# Designing a Minibinder Against an Unannotated Protein from Verrucomicrobiota

The target is an unannotated protein, possibly a single domain of one, from the bacterial phylum Verrucomicrobiota.

Target sequence: MPKPLTILRKKAKRGDQGFPRATLAYYGPDDKHATKAVLGIFQNEEDDGTILRYFSDDKDIRFKIEIQKTVLAQLQEHGVQSLIIREKIFGCPHEEGIDYPSGESCPQCPFWEGRDRFE

Starting binder, the first working design: QRRFRFSYKIERKGKNILVELTSKKGKTYRLRFIDGKPRLDPDAQSLLLKSEVRFKLVEDKDGKLEIILLQ

Every structure and every change in binding described here is computed; none has been measured.

## 1. p.Ser23Ile, p.Tyr29His and p.Leu47Ile

Owing to p.Ser23Ile, p.Tyr29His and p.Leu47Ile, the complex is predicted to weaken greatly, so the working design stays as it is. In that design, Ser23 (strand 2) and Tyr29 (strand 3) each hydrogen-bond to the target's Asp48, while Leu47 (helix 1) lies against target Phe42 and Asp48. The variant's modelled pose is too uncertain to show what replaces these contacts. Isoleucine at 23 cannot hydrogen-bond through its side chain, which probably costs something beside Asp48, but the three substitutions are not separated.

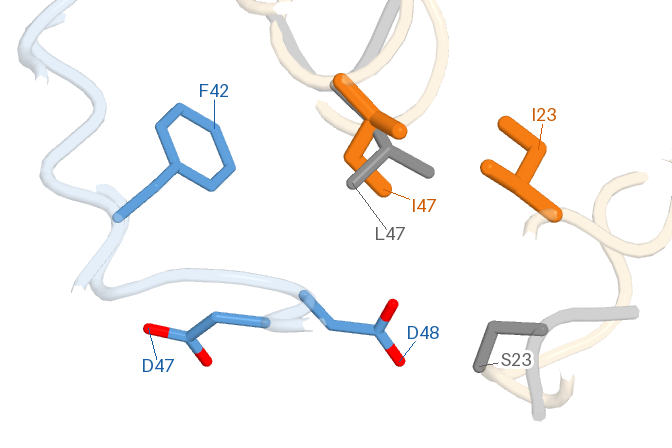
p.Ser23Ile and p.Leu47Ile near target Phe42, Asp47 and Asp48, with old side chains gray, new ones orange and target residues blue. Each close-up shows one of several predicted models, with close polar atoms joined by dashes; the text counts only contacts that most of the models share.

## 2. p.Lys27Arg, p.Tyr29Gly and p.Arg39Glu

With p.Lys27Arg, p.Tyr29Gly and p.Arg39Glu installed, the binder is predicted to prove far inferior to the working design, which is retained. Lys27 (strand 3) rests on target Asp48, and Tyr29 hydrogen-bonds to the same residue. Arg39 (strand 4) uses its side chain to hydrogen-bond to the backbone of target Trp112, and it also sits against Arg117 despite their like charges. No reliable pose exists for the variant. The old contacts do not explain so large a loss: arginine keeps the positive charge at 27, and glutamate at 39 would even put an opposite charge near Arg117.

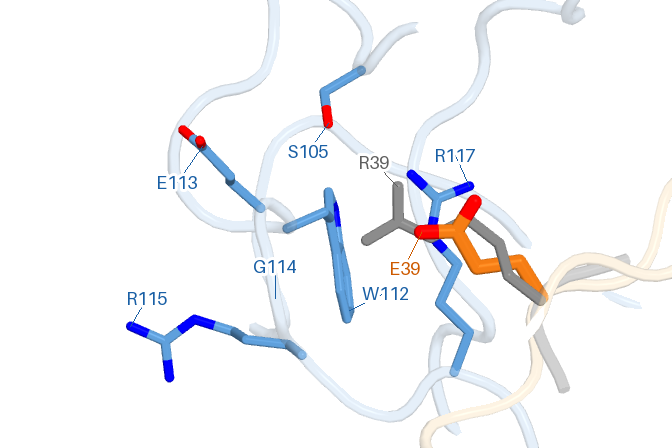
p.Arg39Glu, laid onto the earlier design's pose, near target Trp112, Glu113 and Arg117.

## 3. p.Arg39Gln, p.Leu40Gln and p.Leu47Lys

Swap in p.Arg39Gln, p.Leu40Gln and p.Leu47Lys, and the binder is predicted to end up weaker than the working design, which is kept. Arg39 again gives up its place beside Trp112 and Arg117. Its strand neighbor Leu40 covers target Phe118, and Leu47 covers Phe42 and Asp48. The model does not place the new side chains dependably. A likely contributor is Gln40, whose polar amide suits the aromatic face of Phe118 less well than leucine does.

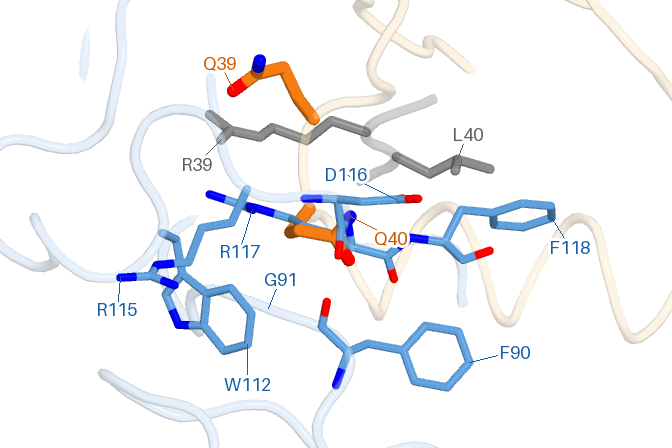
p.Arg39Gln and p.Leu40Gln, laid onto the earlier design's pose, near target Trp112, Arg117 and Phe118.

## 4. p.Gln1Asn, p.Arg32Lys and p.Pro42Ile

Owing to p.Gln1Asn, p.Arg32Lys and p.Pro42Ile, the complex is predicted to hold about as well as before, and the working design is not replaced. Residue 1, in a loop, goes from no steady contact to a glancing one with target Glu45. On strand 3, Lys32 keeps arginine's salt bridge to Glu96 but loses its packing there and its hydrogen bond to the backbone of Glu104. At the start of helix 1, Ile42 keeps proline's contacts with Tyr27, Val38 and Glu95 and adds Lys36. Nearby, binder Asp43 gains a salt bridge to Arg53, and Gln45 gains contact with Tyr27. These gains and losses may roughly cancel.

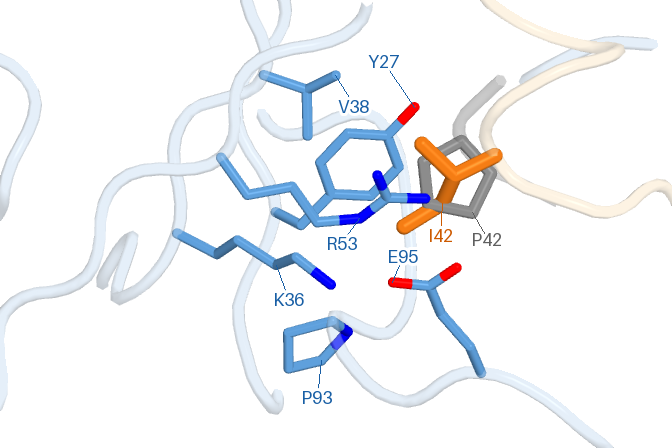
p.Pro42Ile near target Tyr27, Lys36, Val38 and Glu95.

## 5. p.Lys27Phe, p.Leu47Ile and p.Glu52Gly

With p.Lys27Phe, p.Leu47Ile and p.Glu52Gly installed, the binder is predicted to prove much inferior, and the working design stands. Lys27 loses its place against Asp48, and Leu47 is exchanged once more beside Phe42 and Asp48. Glu52, in the loop after helix 1, rests on target Ile84. The variant's interface cannot be read with confidence. Glycine has no side chain with which to cover Ile84, a plausible part of the loss.

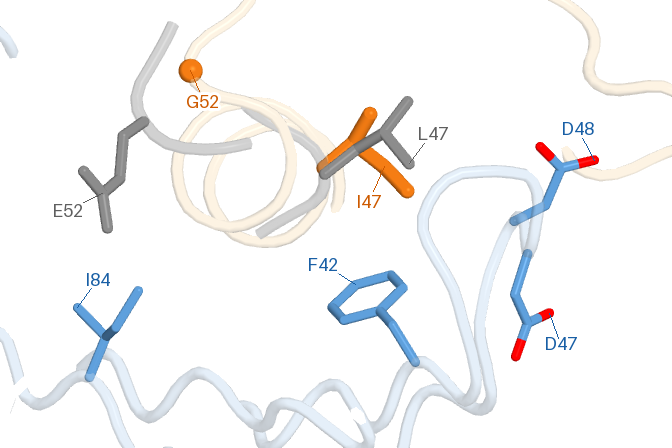
p.Leu47Ile and p.Glu52Gly near target Phe42, Asp48 and Ile84.

## 6. p.Arg32Leu, p.Pro42Asn and p.Lys50Glu

Swap in p.Arg32Leu, p.Pro42Asn and p.Lys50Glu, and the binder is predicted to end up far weaker, so nothing is carried forward. Arg32 pairs with Glu96, and Pro42 sits on Tyr27, Val38 and Glu95. Lys50, late in helix 1, lies on target Phe19 and Phe42, its side chain hydrogen-bonds to the backbone of Glu45, and its own backbone hydrogen-bonds to Arg21. The new pose is unreliable. Glu50 would probably be repelled by the like charge of Glu45.

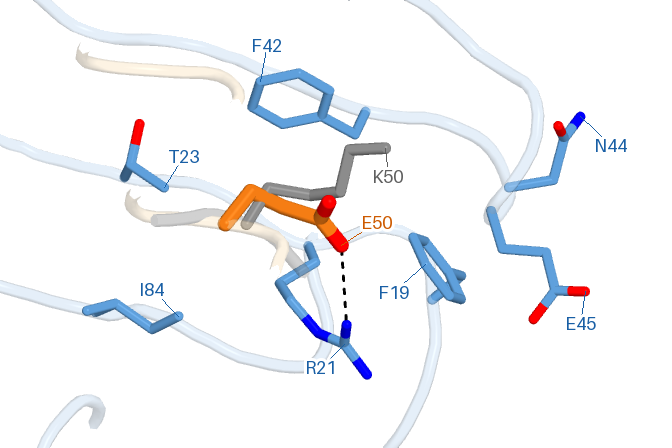
p.Lys50Glu near target Phe19, Arg21, Phe42 and Glu45.

## 7. p.Ser23Leu, p.Lys27Ala and p.Arg39Leu

Owing to p.Ser23Leu, p.Lys27Ala and p.Arg39Leu, the complex is predicted to weaken greatly, and the working design remains. Ser23 and Lys27 both meet target Asp48, while Arg39 reaches the backbone of Trp112. All three polar or charged side chains become apolar, and the model offers no dependable view of the result. Leu23, like isoleucine before it, cannot hydrogen-bond to Asp48, which may account for some of the loss.

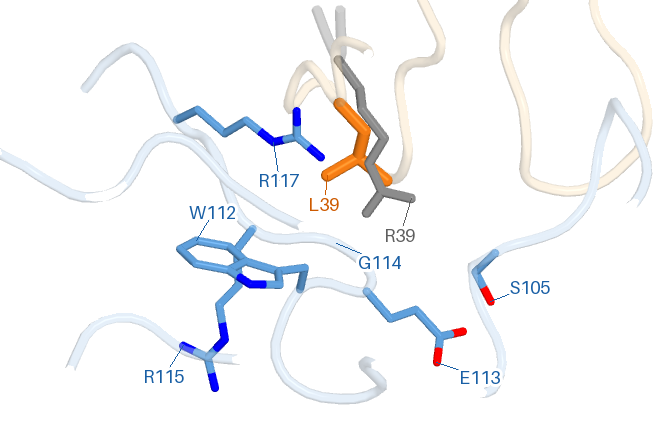
p.Arg39Leu near target Trp112, Glu113 and Arg117.

## 8. p.Lys24Val, p.Lys50Asn and p.Val53Ile

With p.Lys24Val, p.Lys50Asn and p.Val53Ile installed, the binder is predicted to prove far inferior, and the working design is kept. Lys24, in a loop, forms a salt bridge with target Glu46. Lys50 holds its helix position over Phe19 and Phe42, and Val53, in a loop, only grazes Phe118. The variant's contacts cannot be trusted. Asparagine is shorter than lysine and uncharged, so it probably fills the role at 50 less well.

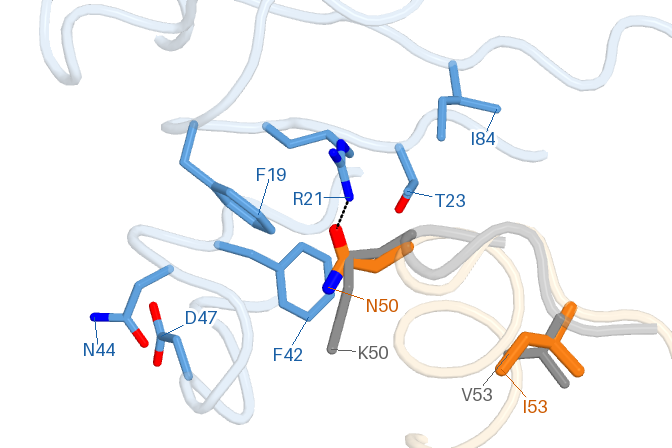
p.Lys50Asn and p.Val53Ile near target Phe19, Phe42 and Ile84.

## 9. p.Leu47Ile

Swap in p.Leu47Ile alone, and the binder is predicted to end up stronger; it becomes the new working design. Ile47 keeps leucine's contacts with target Phe42 and Asp48, and binder Pro38 gains contact with Asp116. These small differences hardly explain the gain. Because the substitution stands alone, however, the result belongs to it, and the losses in designs 1 and 5 probably stem from its companions there.

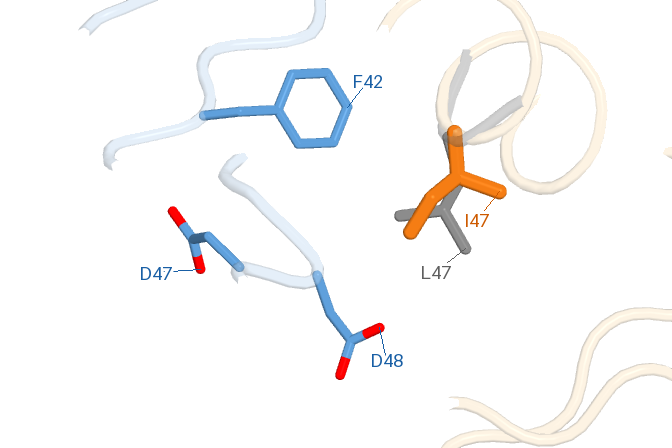
p.Leu47Ile near target Phe42, Asp47 and Asp48.

## 10. p.Arg30Lys, p.Pro38Met and p.Ser46Trp

Owing to p.Arg30Lys, p.Pro38Met and p.Ser46Trp, the complex is predicted to weaken greatly, and the working design with Ile47 is retained. Arg30 (strand 3) has no steady contact here. Pro38 (strand 4) covers target Asp116 and Phe118 and shares a backbone-to-backbone hydrogen bond with Arg117. Ser46 (helix 1) lightly touches Thr23, Val38, Phe42 and Ile51. The variant's pose is not dependable. Tryptophan is far larger than serine and may be too bulky for this close spot.

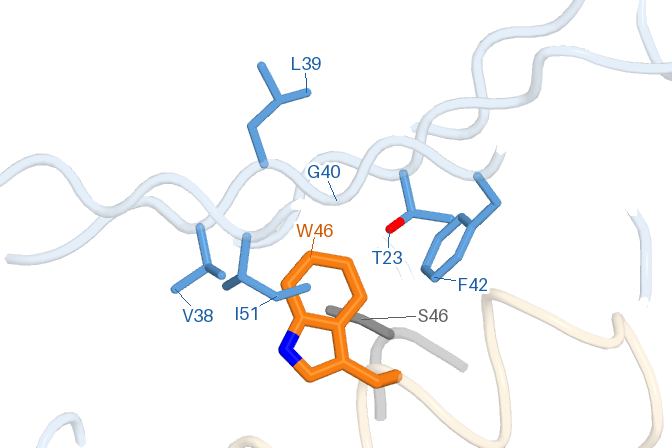
p.Ser46Trp near target Thr23, Val38, Phe42 and Ile51.

## 11. p.Tyr29Phe, p.Pro38Ala and p.Gln45Leu

With p.Tyr29Phe, p.Pro38Ala and p.Gln45Leu installed, the binder is predicted to prove inferior, and the working design holds. Phe29 loses tyrosine's hydrogen bond to Asp48. Ala38 only skims Asp116, Arg117 and Phe118. In helix 1, Leu45 keeps glutamine's contacts with Tyr27 and Phe90 and adds Phe118, but gives up a hydrogen bond to the backbone of Arg117. Binder Lys37 and Phe55 also lose contacts, while Asp43 gains its salt bridge to Arg53. Alanine's smaller side chain probably covers less of the target than proline's.

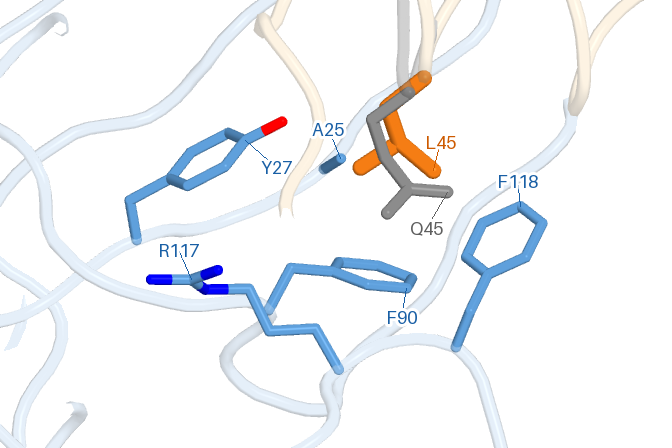
p.Gln45Leu near target Tyr27, Phe90, Arg117 and Phe118.

## 12. p.Pro42Ile, p.Lys50Gln and p.Glu52Asp

Swap in p.Pro42Ile, p.Lys50Gln and p.Glu52Asp, and the binder is predicted to end up far weaker, leaving the working design in place. Pro42 lies against target Tyr27 and Glu95, Lys50 against Phe19 and Phe42 with its link to Glu45, and Glu52 against Ile84. The replacements have no trustworthy pose. Ile42 was tolerated in design 4, in other company; here glutamine's lack of positive charge beside Glu45 is a possible drawback.

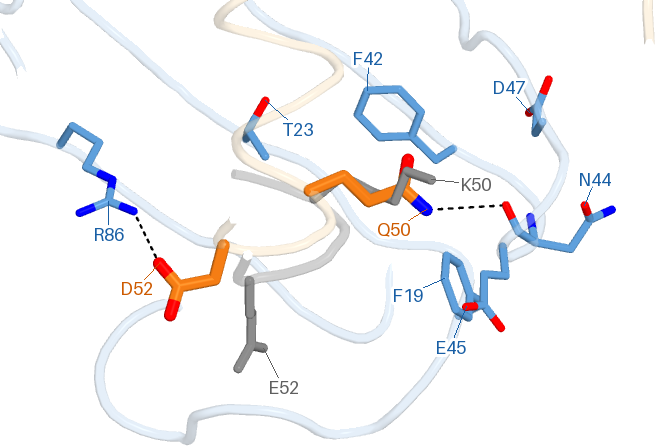
p.Lys50Gln and p.Glu52Asp near target Phe19, Phe42 and Glu45.

## 13. p.Lys37Asn, p.Leu49Thr and p.Lys50Asn

Owing to p.Lys37Asn, p.Leu49Thr and p.Lys50Asn, the complex is predicted to weaken greatly, and the working design is unchanged. On strand 4, Asn37 merely grazes the region of Gly114 and Arg115 that lysine covers. In helix 1, Thr49 keeps Thr23 and gains Ile84 but loses leucine's contacts with Arg86 and Phe90. Asn50 keeps Phe42 and the backbone hydrogen bond to Arg21, but loses Phe19 and exchanges the backbone of Glu45 for that of Asn44. Ser51 also loses its hydrogen bond to Glu45. All three new side chains are smaller, which probably explains much of the lost contact.

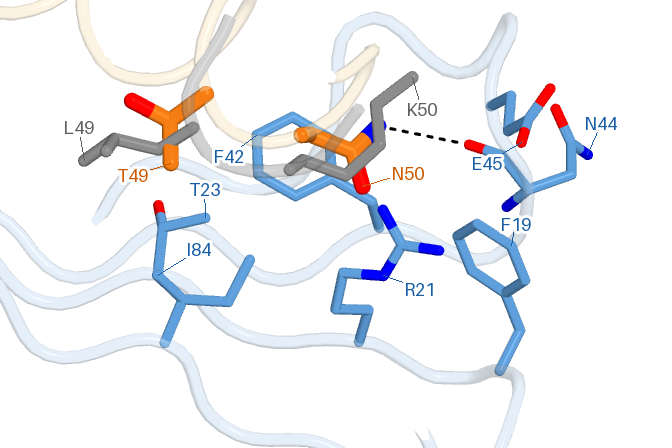
p.Leu49Thr and p.Lys50Asn near target Phe19, Thr23, Phe42 and Ile84.

## 14. p.Gln45Tyr, p.Leu48Gly and p.Lys50Arg

With p.Gln45Tyr, p.Leu48Gly and p.Lys50Arg installed, the binder is predicted to prove far inferior, and the working design stays. All three residues are in helix 1: Gln45 meets Tyr27 and Phe90, Leu48 covers Phe118, and Lys50 spans Phe19, Phe42 and Glu45. The new arrangement is not reliably modelled. Glycine leaves no side chain to cover Phe118, a likely cost; arginine at least preserves the charge at 50.

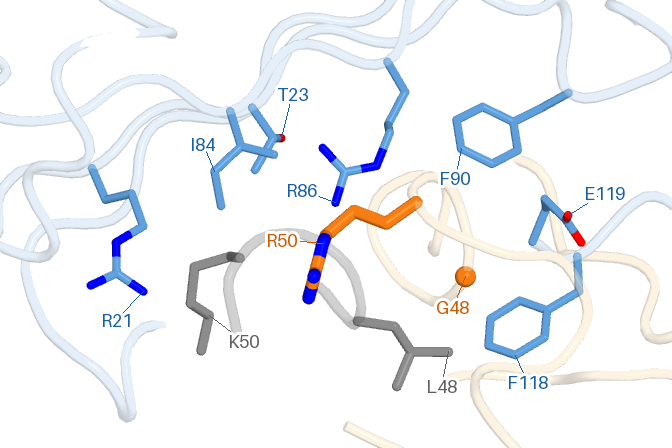
p.Leu48Gly and p.Lys50Arg, laid onto the earlier design's pose, near target Arg21, Phe90 and Phe118.

## 15. p.Lys50Thr, p.Glu52Leu and p.Asp60Phe

Swap in p.Lys50Thr, p.Glu52Leu and p.Asp60Phe, and the binder is predicted to end up much weaker, so the working design is kept. Lys50 and Glu52 lose their established places by Phe42 and Ile84, while Asp60, on strand 5, has no steady contact to lose. No dependable pose emerges. Threonine is too short to stand in for lysine's long, charged chain, which may be part of the problem.

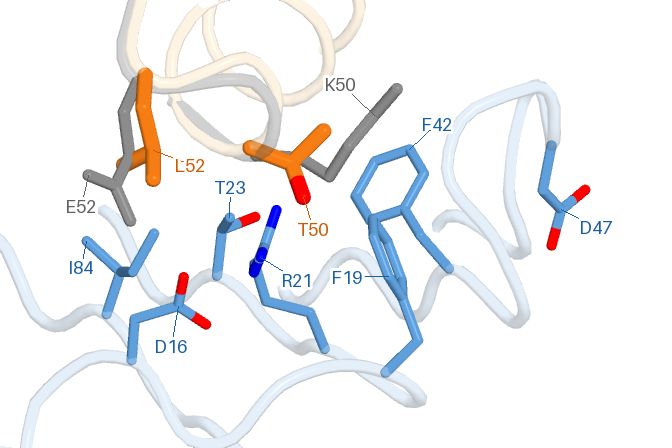
p.Lys50Thr and p.Glu52Leu near target Asp16, Phe19, Phe42 and Ile84.

## 16. p.Arg5Pro, p.Lys24Pro and p.Tyr29Phe

Owing to p.Arg5Pro, p.Lys24Pro and p.Tyr29Phe, the complex is predicted to strengthen, and all three substitutions are carried forward. Arg5 and Lys24, both in loops, had met target Glu45 and Glu46, the latter through a salt bridge, and Tyr29 had hydrogen-bonded to Asp48. None of the replacements makes steady contact. Elsewhere, binder Lys25 gains Asp48, and Asp43 gains Ile51 and a salt bridge to Arg53, while Lys27 and Pro38 each lose a contact. The direct contacts do not explain the gain; proline's rigidity may help the loops, but this is only a possibility.

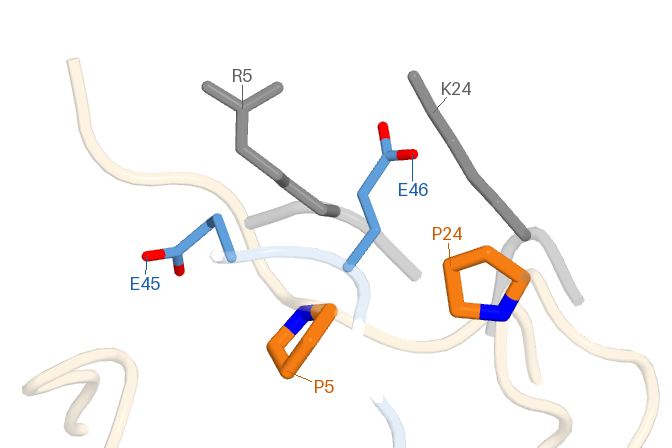
p.Arg5Pro and p.Lys24Pro near target Glu45 and Glu46.

## 17. p.Lys25Asn, p.Arg32His and p.Glu52Lys

With p.Lys25Asn, p.Arg32His and p.Glu52Lys installed, the binder is predicted to prove superior, and it becomes the working design. In its loop, Asn25 stays against Asp48 and adds hydrogen bonds to that residue and to the backbone of Glu46. His32 gives up Gly103 and Glu104 but packs against Glu96 and hydrogen-bonds to it. Lys52 keeps Ile84 and adds a salt bridge to Asp16, although Arg21 is close by. Binder Phe33 and Ile34 also gain contact with Phe118 and Gly103. Reversing the charge at 52 plausibly helps by pairing with Asp16, but the three effects are not separated.

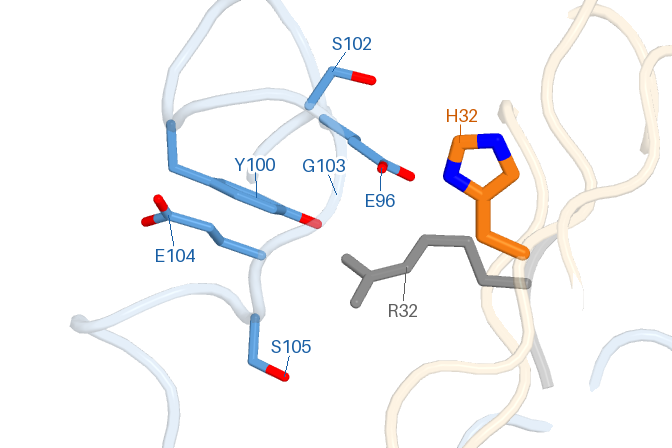
p.Arg32His near target Glu96, Gly103 and Glu104.

## 18. p.Phe4Leu, p.Leu40Pro and p.Ser51Tyr

Swap in p.Phe4Leu, p.Leu40Pro and p.Ser51Tyr, and the binder is predicted to end up far weaker, so the working design remains. Residue 4, in a loop, has no steady contact before or after. Pro40 loses leucine's contact with Phe118. Tyr51, at the end of helix 1, packs against Glu45 and hydrogen-bonds to its backbone, where serine had hydrogen-bonded to Glu45. Asn25, Arg30 and Phe33 each lose a packing contact. The missing apolar cover over Phe118 is a likely contributor.

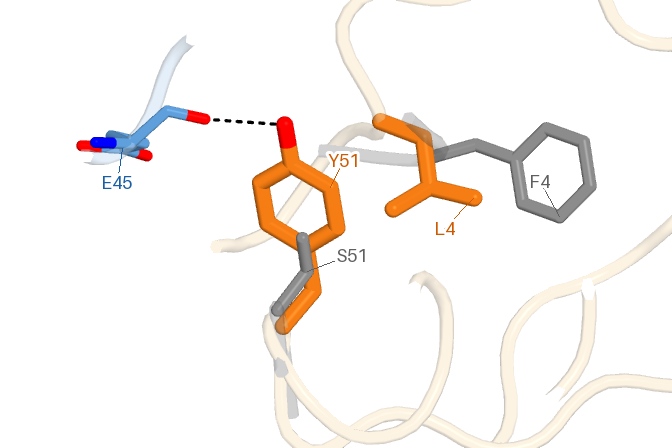
p.Phe4Leu and p.Ser51Tyr near target Glu45.

## 19. p.Asn16Arg, p.Pro38Ala and p.Gln45Leu

Owing to p.Asn16Arg, p.Pro38Ala and p.Gln45Leu, the complex is predicted to weaken greatly, and the working design is not replaced. On strand 2, Arg16 gains contact with Gly103. Ala38 still touches Phe118, and Leu45 keeps Phe90 and Phe118 while adding Tyr27. The substituted positions therefore do not explain the loss. The visible costs lie elsewhere, where Asn25, Arg30 and Phe33 lose packing against Asp48, Glu96 and Phe118.

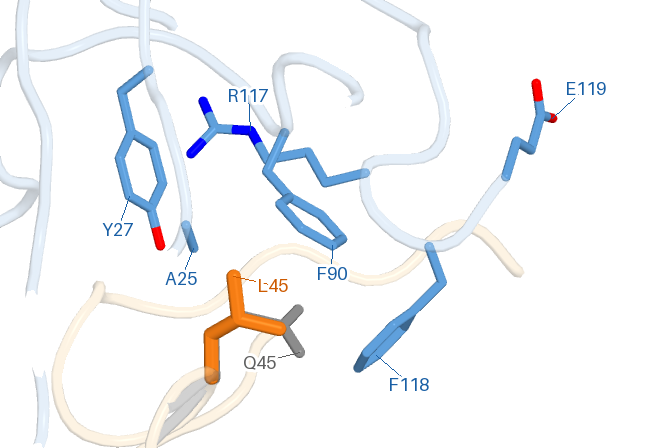
p.Gln45Leu near target Tyr27, Phe90 and Phe118.

## The best design

The best design overall is the one from section 17, predicted to bind far better than the starting binder. It carries p.Arg5Pro, p.Lys24Pro, p.Lys25Asn, p.Tyr29Phe, p.Arg32His, p.Leu47Ile and p.Glu52Lys.

Final binder sequence: QRRFPFSYKIERKGKNILVELTSPNGKTFRLHFIDGKPRLDPDAQSILLKSKVRFKLVEDKDGKLEIILLQ

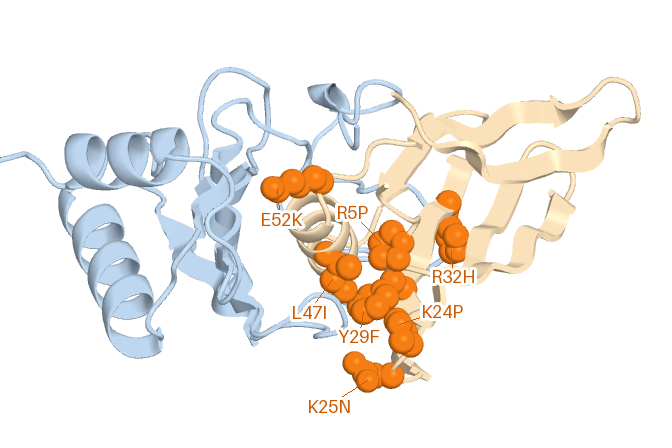
The whole final complex, with the target pale blue, the binder pale orange and the side chains that differ from the start shown as orange spheres.

## What this target wants from a binder

The predictions favor apolar cover over target Phe118, supplied in the final model by Leu31, Phe33, Pro38, Leu40 and Phe55, with help from Gln45. Glutamine or proline at 40, and methionine or alanine at 38, appear only in weaker sets. In helix 1, the predictions favor isoleucine at 47, the one substitution tested alone, and leucine at 49, beside Phe90.

Around the target's acidic residues, they favor small polar or positively charged partners: Ser23 and Asn25 near Asp48, His32 at Glu96, and Lys52 at Asp16. Apolar residues at 23 accompany large losses. Lysine at 50 looks especially valuable, since glutamate, asparagine, glutamine, arginine and threonine all fall in much weaker sets. Arg39 is likewise best left alone. Because these substitutions were always tested in company, their individual costs remain uncertain.

Not every contact deserves protection. Arg5, Lys24 and Tyr29 all gave up theirs in a set predicted to bind better. What the predictions advise against is stripping apolar cover from Phe118, placing negative charge beside Glu45, and forcing bulk into the close spot at Ser46, though the last two rest on one combined set each.